Designing a minibinder against a HEPN domain-containing protein

The site on this HEPN domain-containing protein poses a problem of mixed chemistry. Its helices present leucines and isoleucines among lysines, arginines and acidic residues, so a binder must cover nonpolar surface while accommodating charges of both signs.

Target sequence: MYESQELEFKNIHEAASEIRKIDVSEECVRIMSKKAVFLCIKLHNVRNAVANILKQEMISAKGDATVSQYTVNCAKENTDVLLMGTLSQYLCLISKMRLQGYYMGEKKAEYDAVASDIEKILKPRLQKK

Starting binder, 63 residues: GLEEEIIRLFEEFLKENGYSIEDLKDRNLMFEVIAEFTIRDMMEKYGEASFYVAYRYVKEALR

Backbone model:
């Protein structure tokens, strides 16, 4: 009846190509393409304070994250973090992490490092071609 | 100087992508837009300064 088709996009170029077929403005194509590329990003051995902030900020951006159950009770000092979301949500997260690091003062470099790790993964997904 | 160049490039980025400064009253959109600006063209040449200059520019422009 609807001839439904499953699609998966590696980058905004692939997503934009399909979205443009739906007869929308170029502004809409740019906005929607960043919502159509989904990633899971795993960070290893993240200090609990940073991991909790990552989870809070990713949830606030409407994505999600998994951290260890031992993060809250201090049974371990570090956790792996699995982030889940769209390019749009990760872009928002990156900015939130940099701003959070700005307020942390001497730990700013740790938050910038997390942001940079995520940026490195995102950059090929945002390339113009 | 450096800040003036980053602001000019950010304004061009907004125009090219169909954003007005008023759209950036939405904080999540603002954060998304600034991050995209810094990642695509700015981080290699200007580093982290590109984020903070753009953020400060938006906050001042919407004051």
């Amino acid at each position: 009846m609807y001839e439904s088709q499953e699609l998966e996009f590696k980058n905004i170029h692939e997503a934009a190509s399909e979205i443009r077929k739906i007869d929308v403005s170029e502004e809409c194509v740019r906005i929607m393409s960043k919502k159509a590329v989904f990633l899971c990003i795993k960070l290893h051995n993240v200090r609990n304070a940073v991991a909790n902030i990552l989870k809070q900020e990713m949830i606030s951006a409407k994505g999600d994250a998994t951290v260890s159950q031992y993060t809250v009770n201090c049974a371990k000092e570090n956790t792996d973090v699995l982030l889940m979301g769209t390019l749009s949500q990760y872009l928002c997260l990156i900015s939130k992490m940099r701003l959070q690091g700005y307020y942390m003062g001497e730990k700013k470099a740790e938050y910038d490092a997390v942001a940079s790790d995520i940026e490195k993964i995102l950059k090929p997904r945002l390339q113009k071609k | 100087g450096l800040e003036e160049e980053i602001i000019r490039l950010f304004e061009e980025f907004l125009k090219e992508n169909g954003y007005s400064i008023e759209d950036l009253k939405d904080r999540n959109l603002m954060f998304e837009v600034i991050a995209e600006f810094t990642i695509r063209d700015m981080m290699e040449k200007y580093g982290e300064a590109s984020f903070y200059v753009a953020y400060r520019y938006v906050k001042e422009a919407l004051r």

The binder initially docks mainly through its third and fourth helices. Helix 3 runs past target Lys34, Leu91 and Ser95, while helix 4 meets target Arg98, Leu99 and Lys108. All structures and effects described here come from computed predictions, not measurements. Mutations always refer to the binder, and each mutant is made from, and compared with, the best design so far.

1. F31W with E48K is predicted to lose affinity. Trp31 covers the same target residues as Phe31, but Lys48 trades salt bridges with target Arg98 and Lys108 for one with Asp112, and brings positive charge near Lys108. Binder Asn28 also loses its contacts. The charge reversal is a plausible cause, although the larger ring may contribute. Neither mutation is kept.

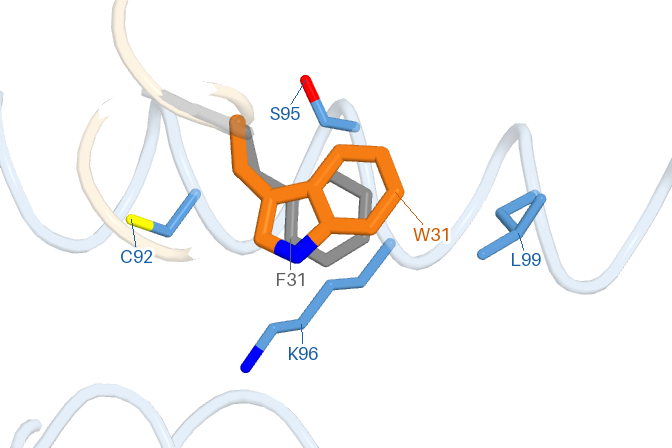
F31W beside target Cys92, Ser95, Lys96 and Leu99, with the old side chain gray, the new one orange and target residues blue. Each close-up shows one of several predicted models, with close polar atoms joined by dashes; the discussion ignores those that don't recur across predictions.

2. Carrying E32Q and E48N, the binder is predicted to match the best design so far. Gln32 gives up the salt bridge to target Lys34 and the hydrogen bond to Ser88, while Asn48 replaces its salt bridges with a hydrogen bond to target Arg98. Neutral amides appear tolerable here, but neither is retained.

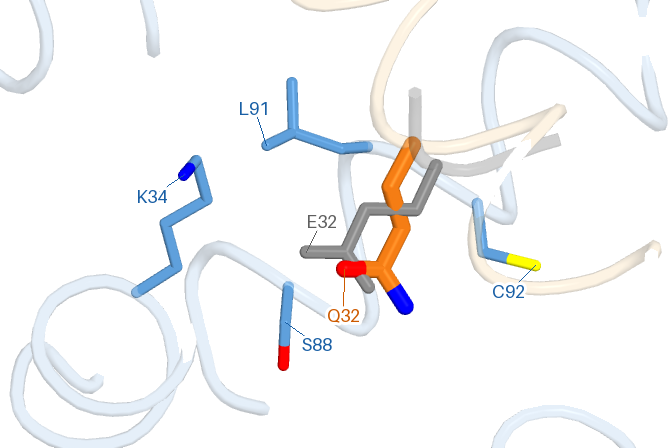
E32Q with target Lys34, Ser88, Leu91 and Cys92.

3. Incorporating E36I and R40Y is expected to leave affinity about the same. Ile36 still lies against target Lys34 and Leu91 but cannot form a salt bridge. Tyr40 reaches target Leu126 and Gln127 and hydrogen-bonds to the Leu126 backbone, where Arg40 made little contact. A loss and a gain may cancel, and the starting design stays.

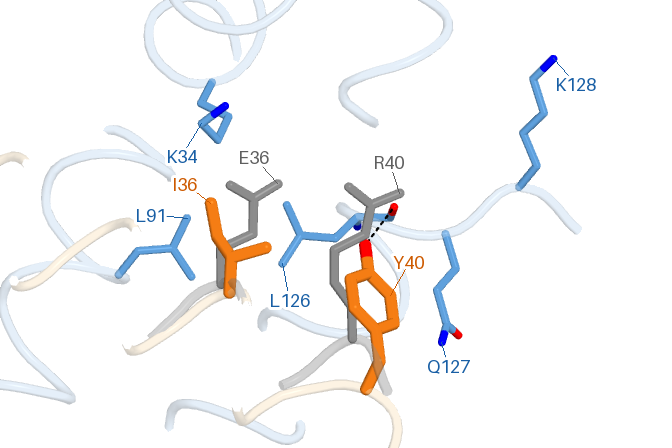
R40Y and E36I with target Lys34, Leu91, Leu126 and Gln127.

4. With F31M and E36D, the modelled association improves. Flexible Met31 keeps the contacts with target Cys92, Ser95 and Lys96, though not Leu99 in this model. Asp36, a methylene shorter than glutamate, retains the salt bridge to target Lys34 and the contact with Leu91. Binder Asn28 gains a hydrogen bond to the backbone of target Ser60, suggesting that helix 3 seats differently. Both mutations are carried forward.

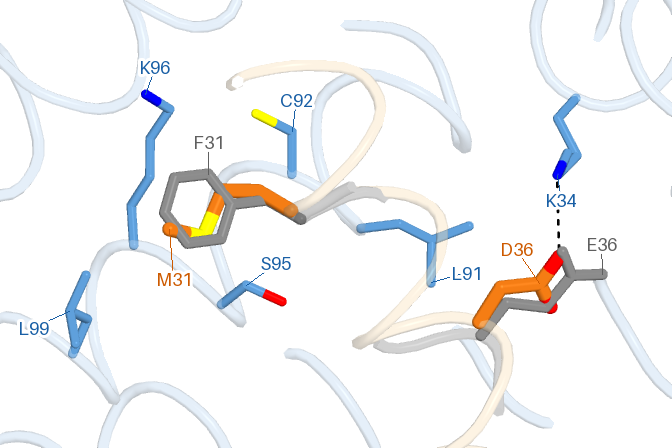
F31M and E36D with target Lys34, Leu91, Cys92, Ser95, Lys96 and Leu99.

5. The R40L mutant is predicted to bind more tightly. Arg40 only grazes the target, whereas Leu40 rests against target Lys123 and Gln127. Leucine probably suits the hydrocarbon portions of these side chains, and it removes a positive charge near the lysine. R40L is kept, even though binder Glu32 loses its salt bridge to target Lys34.

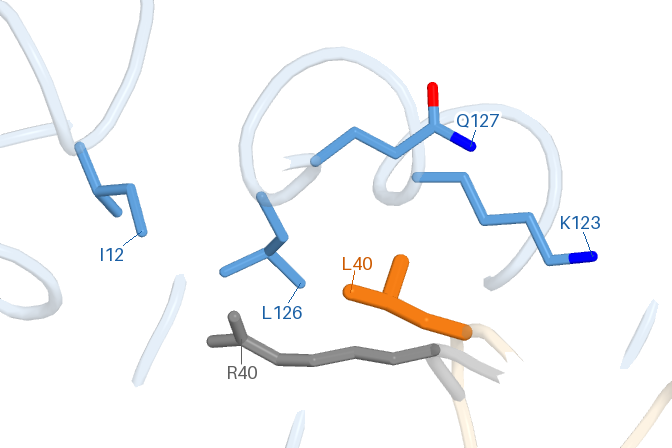
R40L with target Ile12, Lys123, Leu126 and Gln127.

6. R63K has little predicted effect on affinity. Neither side chain makes lasting contact with the target from the binder's C-terminus, and the charge is conserved. The mutation is set aside.

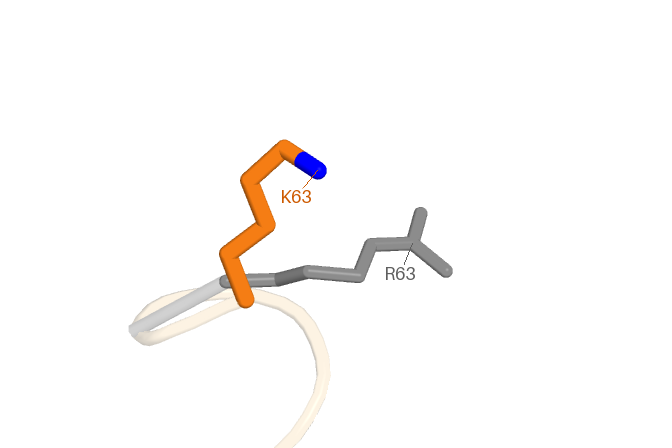
R63K, with no target residue close enough to show.

7. Carrying E32S and E48R, the binder forms a much weaker predicted interaction. Little Ser32 hydrogen-bonds to the backbone of target Ser88 but no longer covers Leu91. Arg48 pairs with target Asp112, forfeiting the salt bridge to Arg98 and placing like charge near Lys108. As in mutant 1, a base at position 48 accompanies a loss, though again a second mutation may share the blame. Both are discarded.

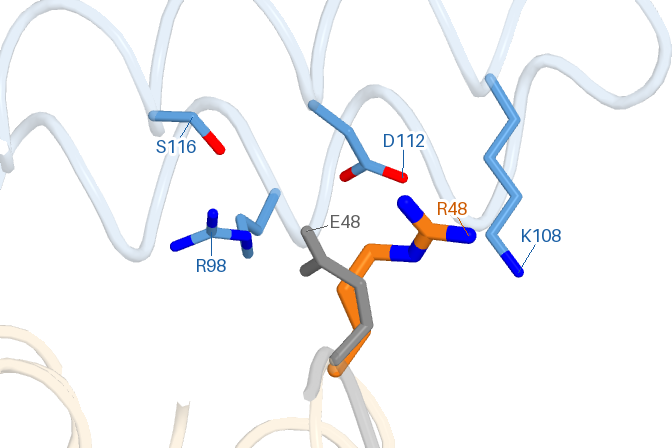
E48R with target Arg98, Lys108, Asp112 and Ser116.

8. Incorporating M31F and M43G is expected to reduce affinity sharply. The restored Phe31 reaches target Leu99, but Gly43 has no side chain to lay against target Arg98, and binder Ala35 loses its backbone hydrogen bond to target Ser95. Glycine also tends to destabilize helices, which may matter here, although the effects cannot be separated. Both methionines stay.

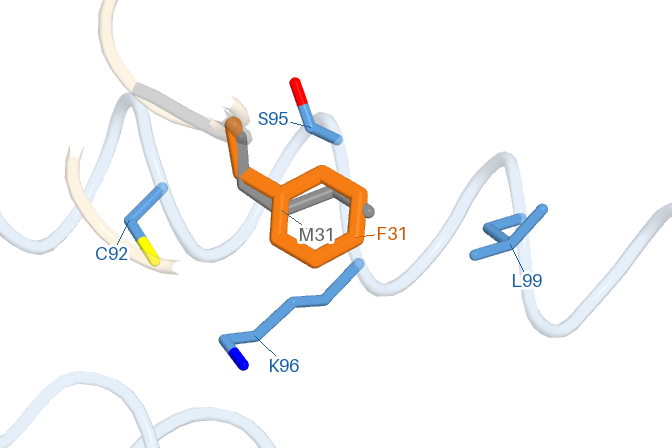
M31F with target Cys92, Ser95, Lys96 and Leu99.

9. With I34L and E48D, the computed association strengthens. Binder residue 34 only brushes target Ser95 in either form. Asp48 keeps the salt bridge to target Arg98, adds one to Lys108 and no longer presses against Asp112, although that like charge remains nearby. The shorter acid may fit this charged cluster better, but a contribution from Leu34 cannot be excluded. Both mutations are carried forward.

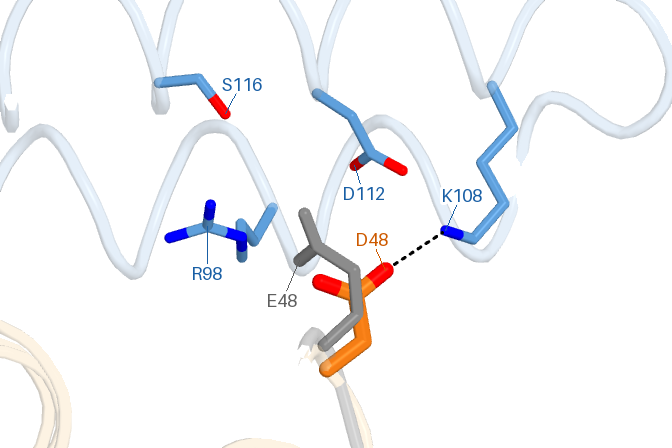
E48D with target Arg98, Lys108, Asp112 and Ser116.

10. The M43K mutant is predicted to bind less tightly. Lys43 gains a salt bridge to target Glu119, but puts positive charge beside Arg98, against which methionine had packed. Binder Asp48 also loses its salt bridge to target Lys108. The new ion pair apparently fails to repay these costs, so Met43 stays.

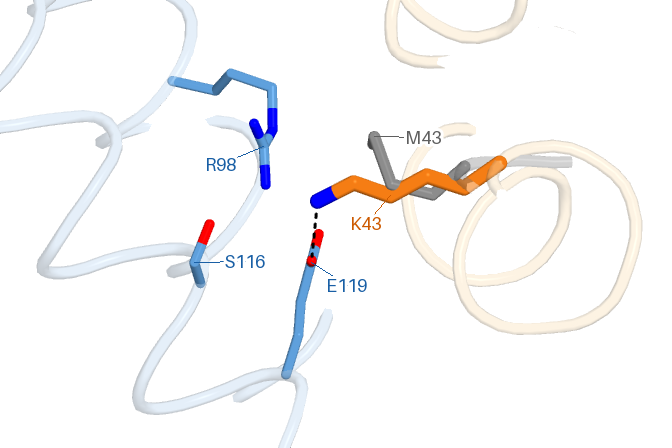
M43K with target Arg98, Ser116 and Glu119.

11. D36E brings a large predicted loss of affinity. Glu36 still pairs with target Lys34, but it and binder Ile39 both lose contact with target Leu91, and binder Asn28 loses its hydrogen bond to target Ser60. The extra methylene may displace helix 3 in this design. Asp36 is retained, and this isolated reversal suggests that it contributed to the gain in mutant 4.

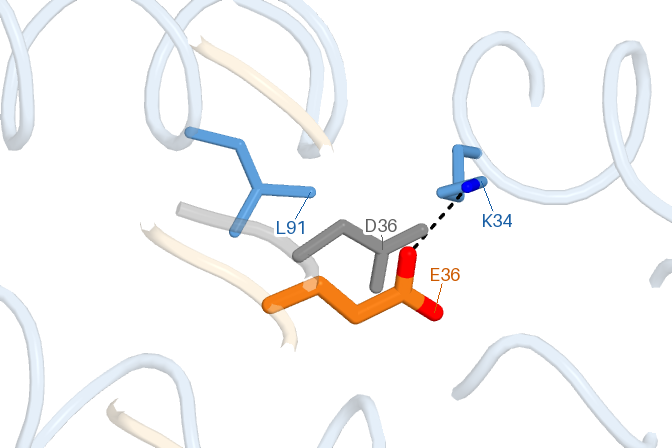
D36E with target Lys34 and Leu91.

12. Carrying M31L and D36E, the binder makes a weaker modelled interaction. Leu31 misses target Leu99, which Met31 reaches in the best design so far, and Glu36 again leaves target Leu91. The loss is milder than with D36E alone, so leucine may soften it, although the contacts do not show how. Neither mutation is kept.

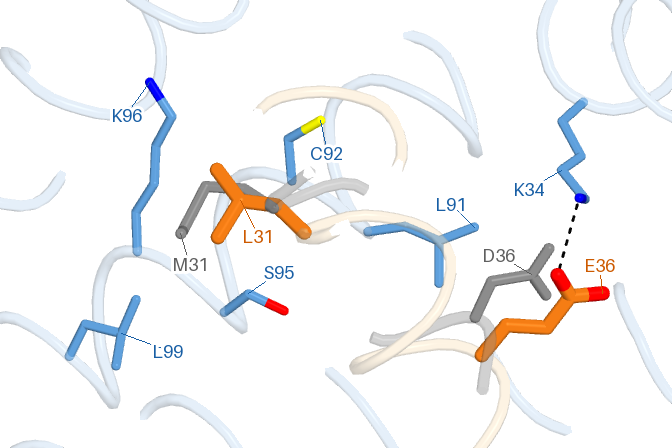
M31L and D36E with target Lys34, Leu91, Cys92, Ser95, Lys96 and Leu99.

13. Incorporating D23E is not expected to alter affinity appreciably. This helix 2 position has no persistent contact with the target, so lengthening its acid offers no new partner. Asp23 stays.

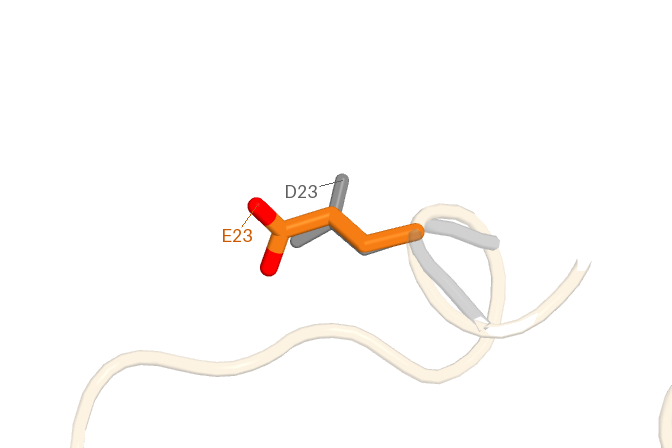
D23E, with no target residue near enough to draw.

14. With Y46F, the predicted association holds. Neither ring engages the target steadily, so the hydroxyl seems dispensable. Binder Asp48 loses its salt bridge to target Arg98 in this model without evident cost, a caution against judging by any single contact. Tyr46 stays.

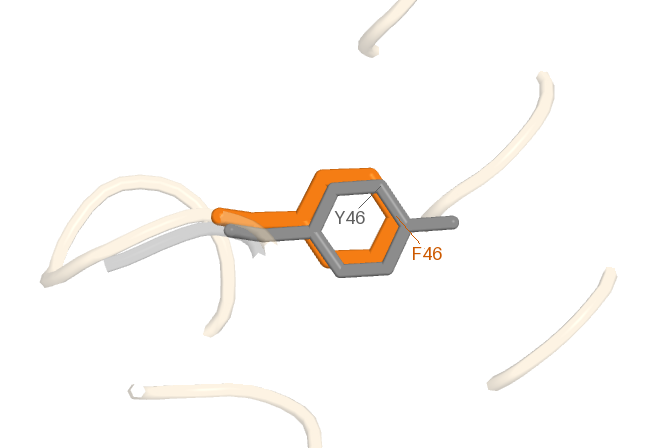
Y46F, with no target residue in close range.

15. The mutant bearing N17Q and D36N is predicted to bind less tightly. The longer Gln17 loses the hydrogen bond that Asn17 makes to target Arg30. Asn36 preserves the size of aspartate and its contact with target Leu91, but lacks the charge to pair with Lys34. Either loss could be responsible, and both mutations are dropped.

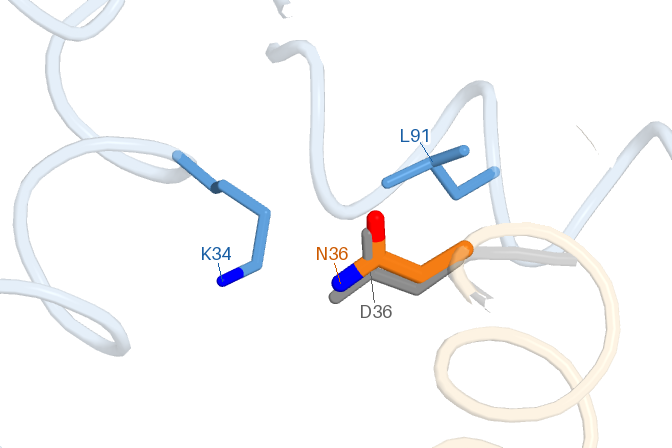
D36N with target Lys34 and Leu91.

16. A35F causes a large drop in predicted affinity. Ala35 nestles against target Leu91 and Ile94, with a backbone hydrogen bond to Ser95. With phenylalanine, the binder cannot be placed reliably, so its new contacts are unknown. The likeliest inference is that there is no room for a ring, and Ala35 stays.

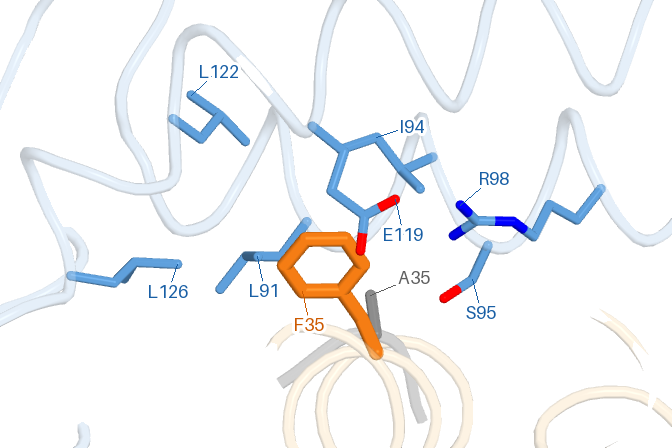
A35F with target Leu91, Ile94, Ser95, Arg98 and nearby residues.

The best design overall is mutant 9, which combines F31M, I34L, E36D, R40L and E48D. Its interface is modelled with confidence, and it is predicted to bind far better than the starting design.

Final sequence: GLEEEIIRLFEEFLKENGYSIEDLKDRNLMMEVLADFTILDMMEKYGDASFYVAYRYVKEALR

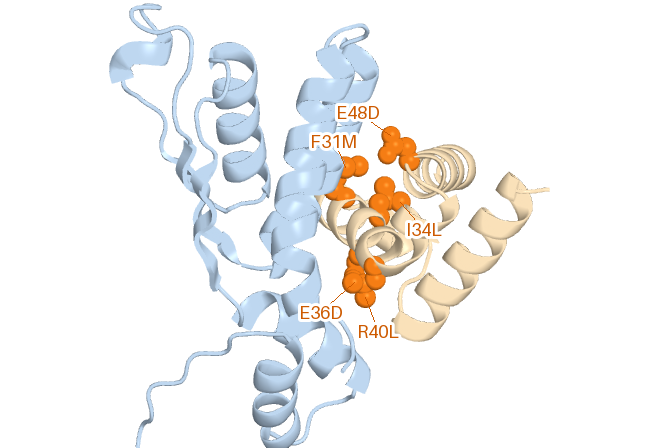
The final complex, with the target pale blue, the binder pale orange and side chains that differ from the start as orange spheres.

The predictions favor a close-fitting helix 3 with short acids at the flanks of the interface. Binder position 35 appears to need a small side chain against target Leu91 and Ile94. Aspartate is favored at position 36, where it reaches both target Lys34 and Leu91. It also suits position 48, beside target Arg98 and Lys108, although that evidence comes from double mutants and asparagine seems tolerable. Leucine is favored at position 40, against target Lys123, and methionine at position 43, against target Arg98.

Methionine serves at position 31, across target Cys92 to Leu99, but is not shown to be uniquely suitable. The binder's Asn17, Asn28 and Glu32 supply hydrogen bonds, while its Ile39, Phe51, Tyr52 and Tyr55 complete the packing; these last four remain untested.

The predictions argue against bulk at position 35, glutamate at 36, and positive charge at 43 and probably 48, even when that charge finds a salt bridge of its own. Glycine at 43 is also suspect. Conservative changes away from the interface, at 23, 46 and 63, offer no predicted benefit.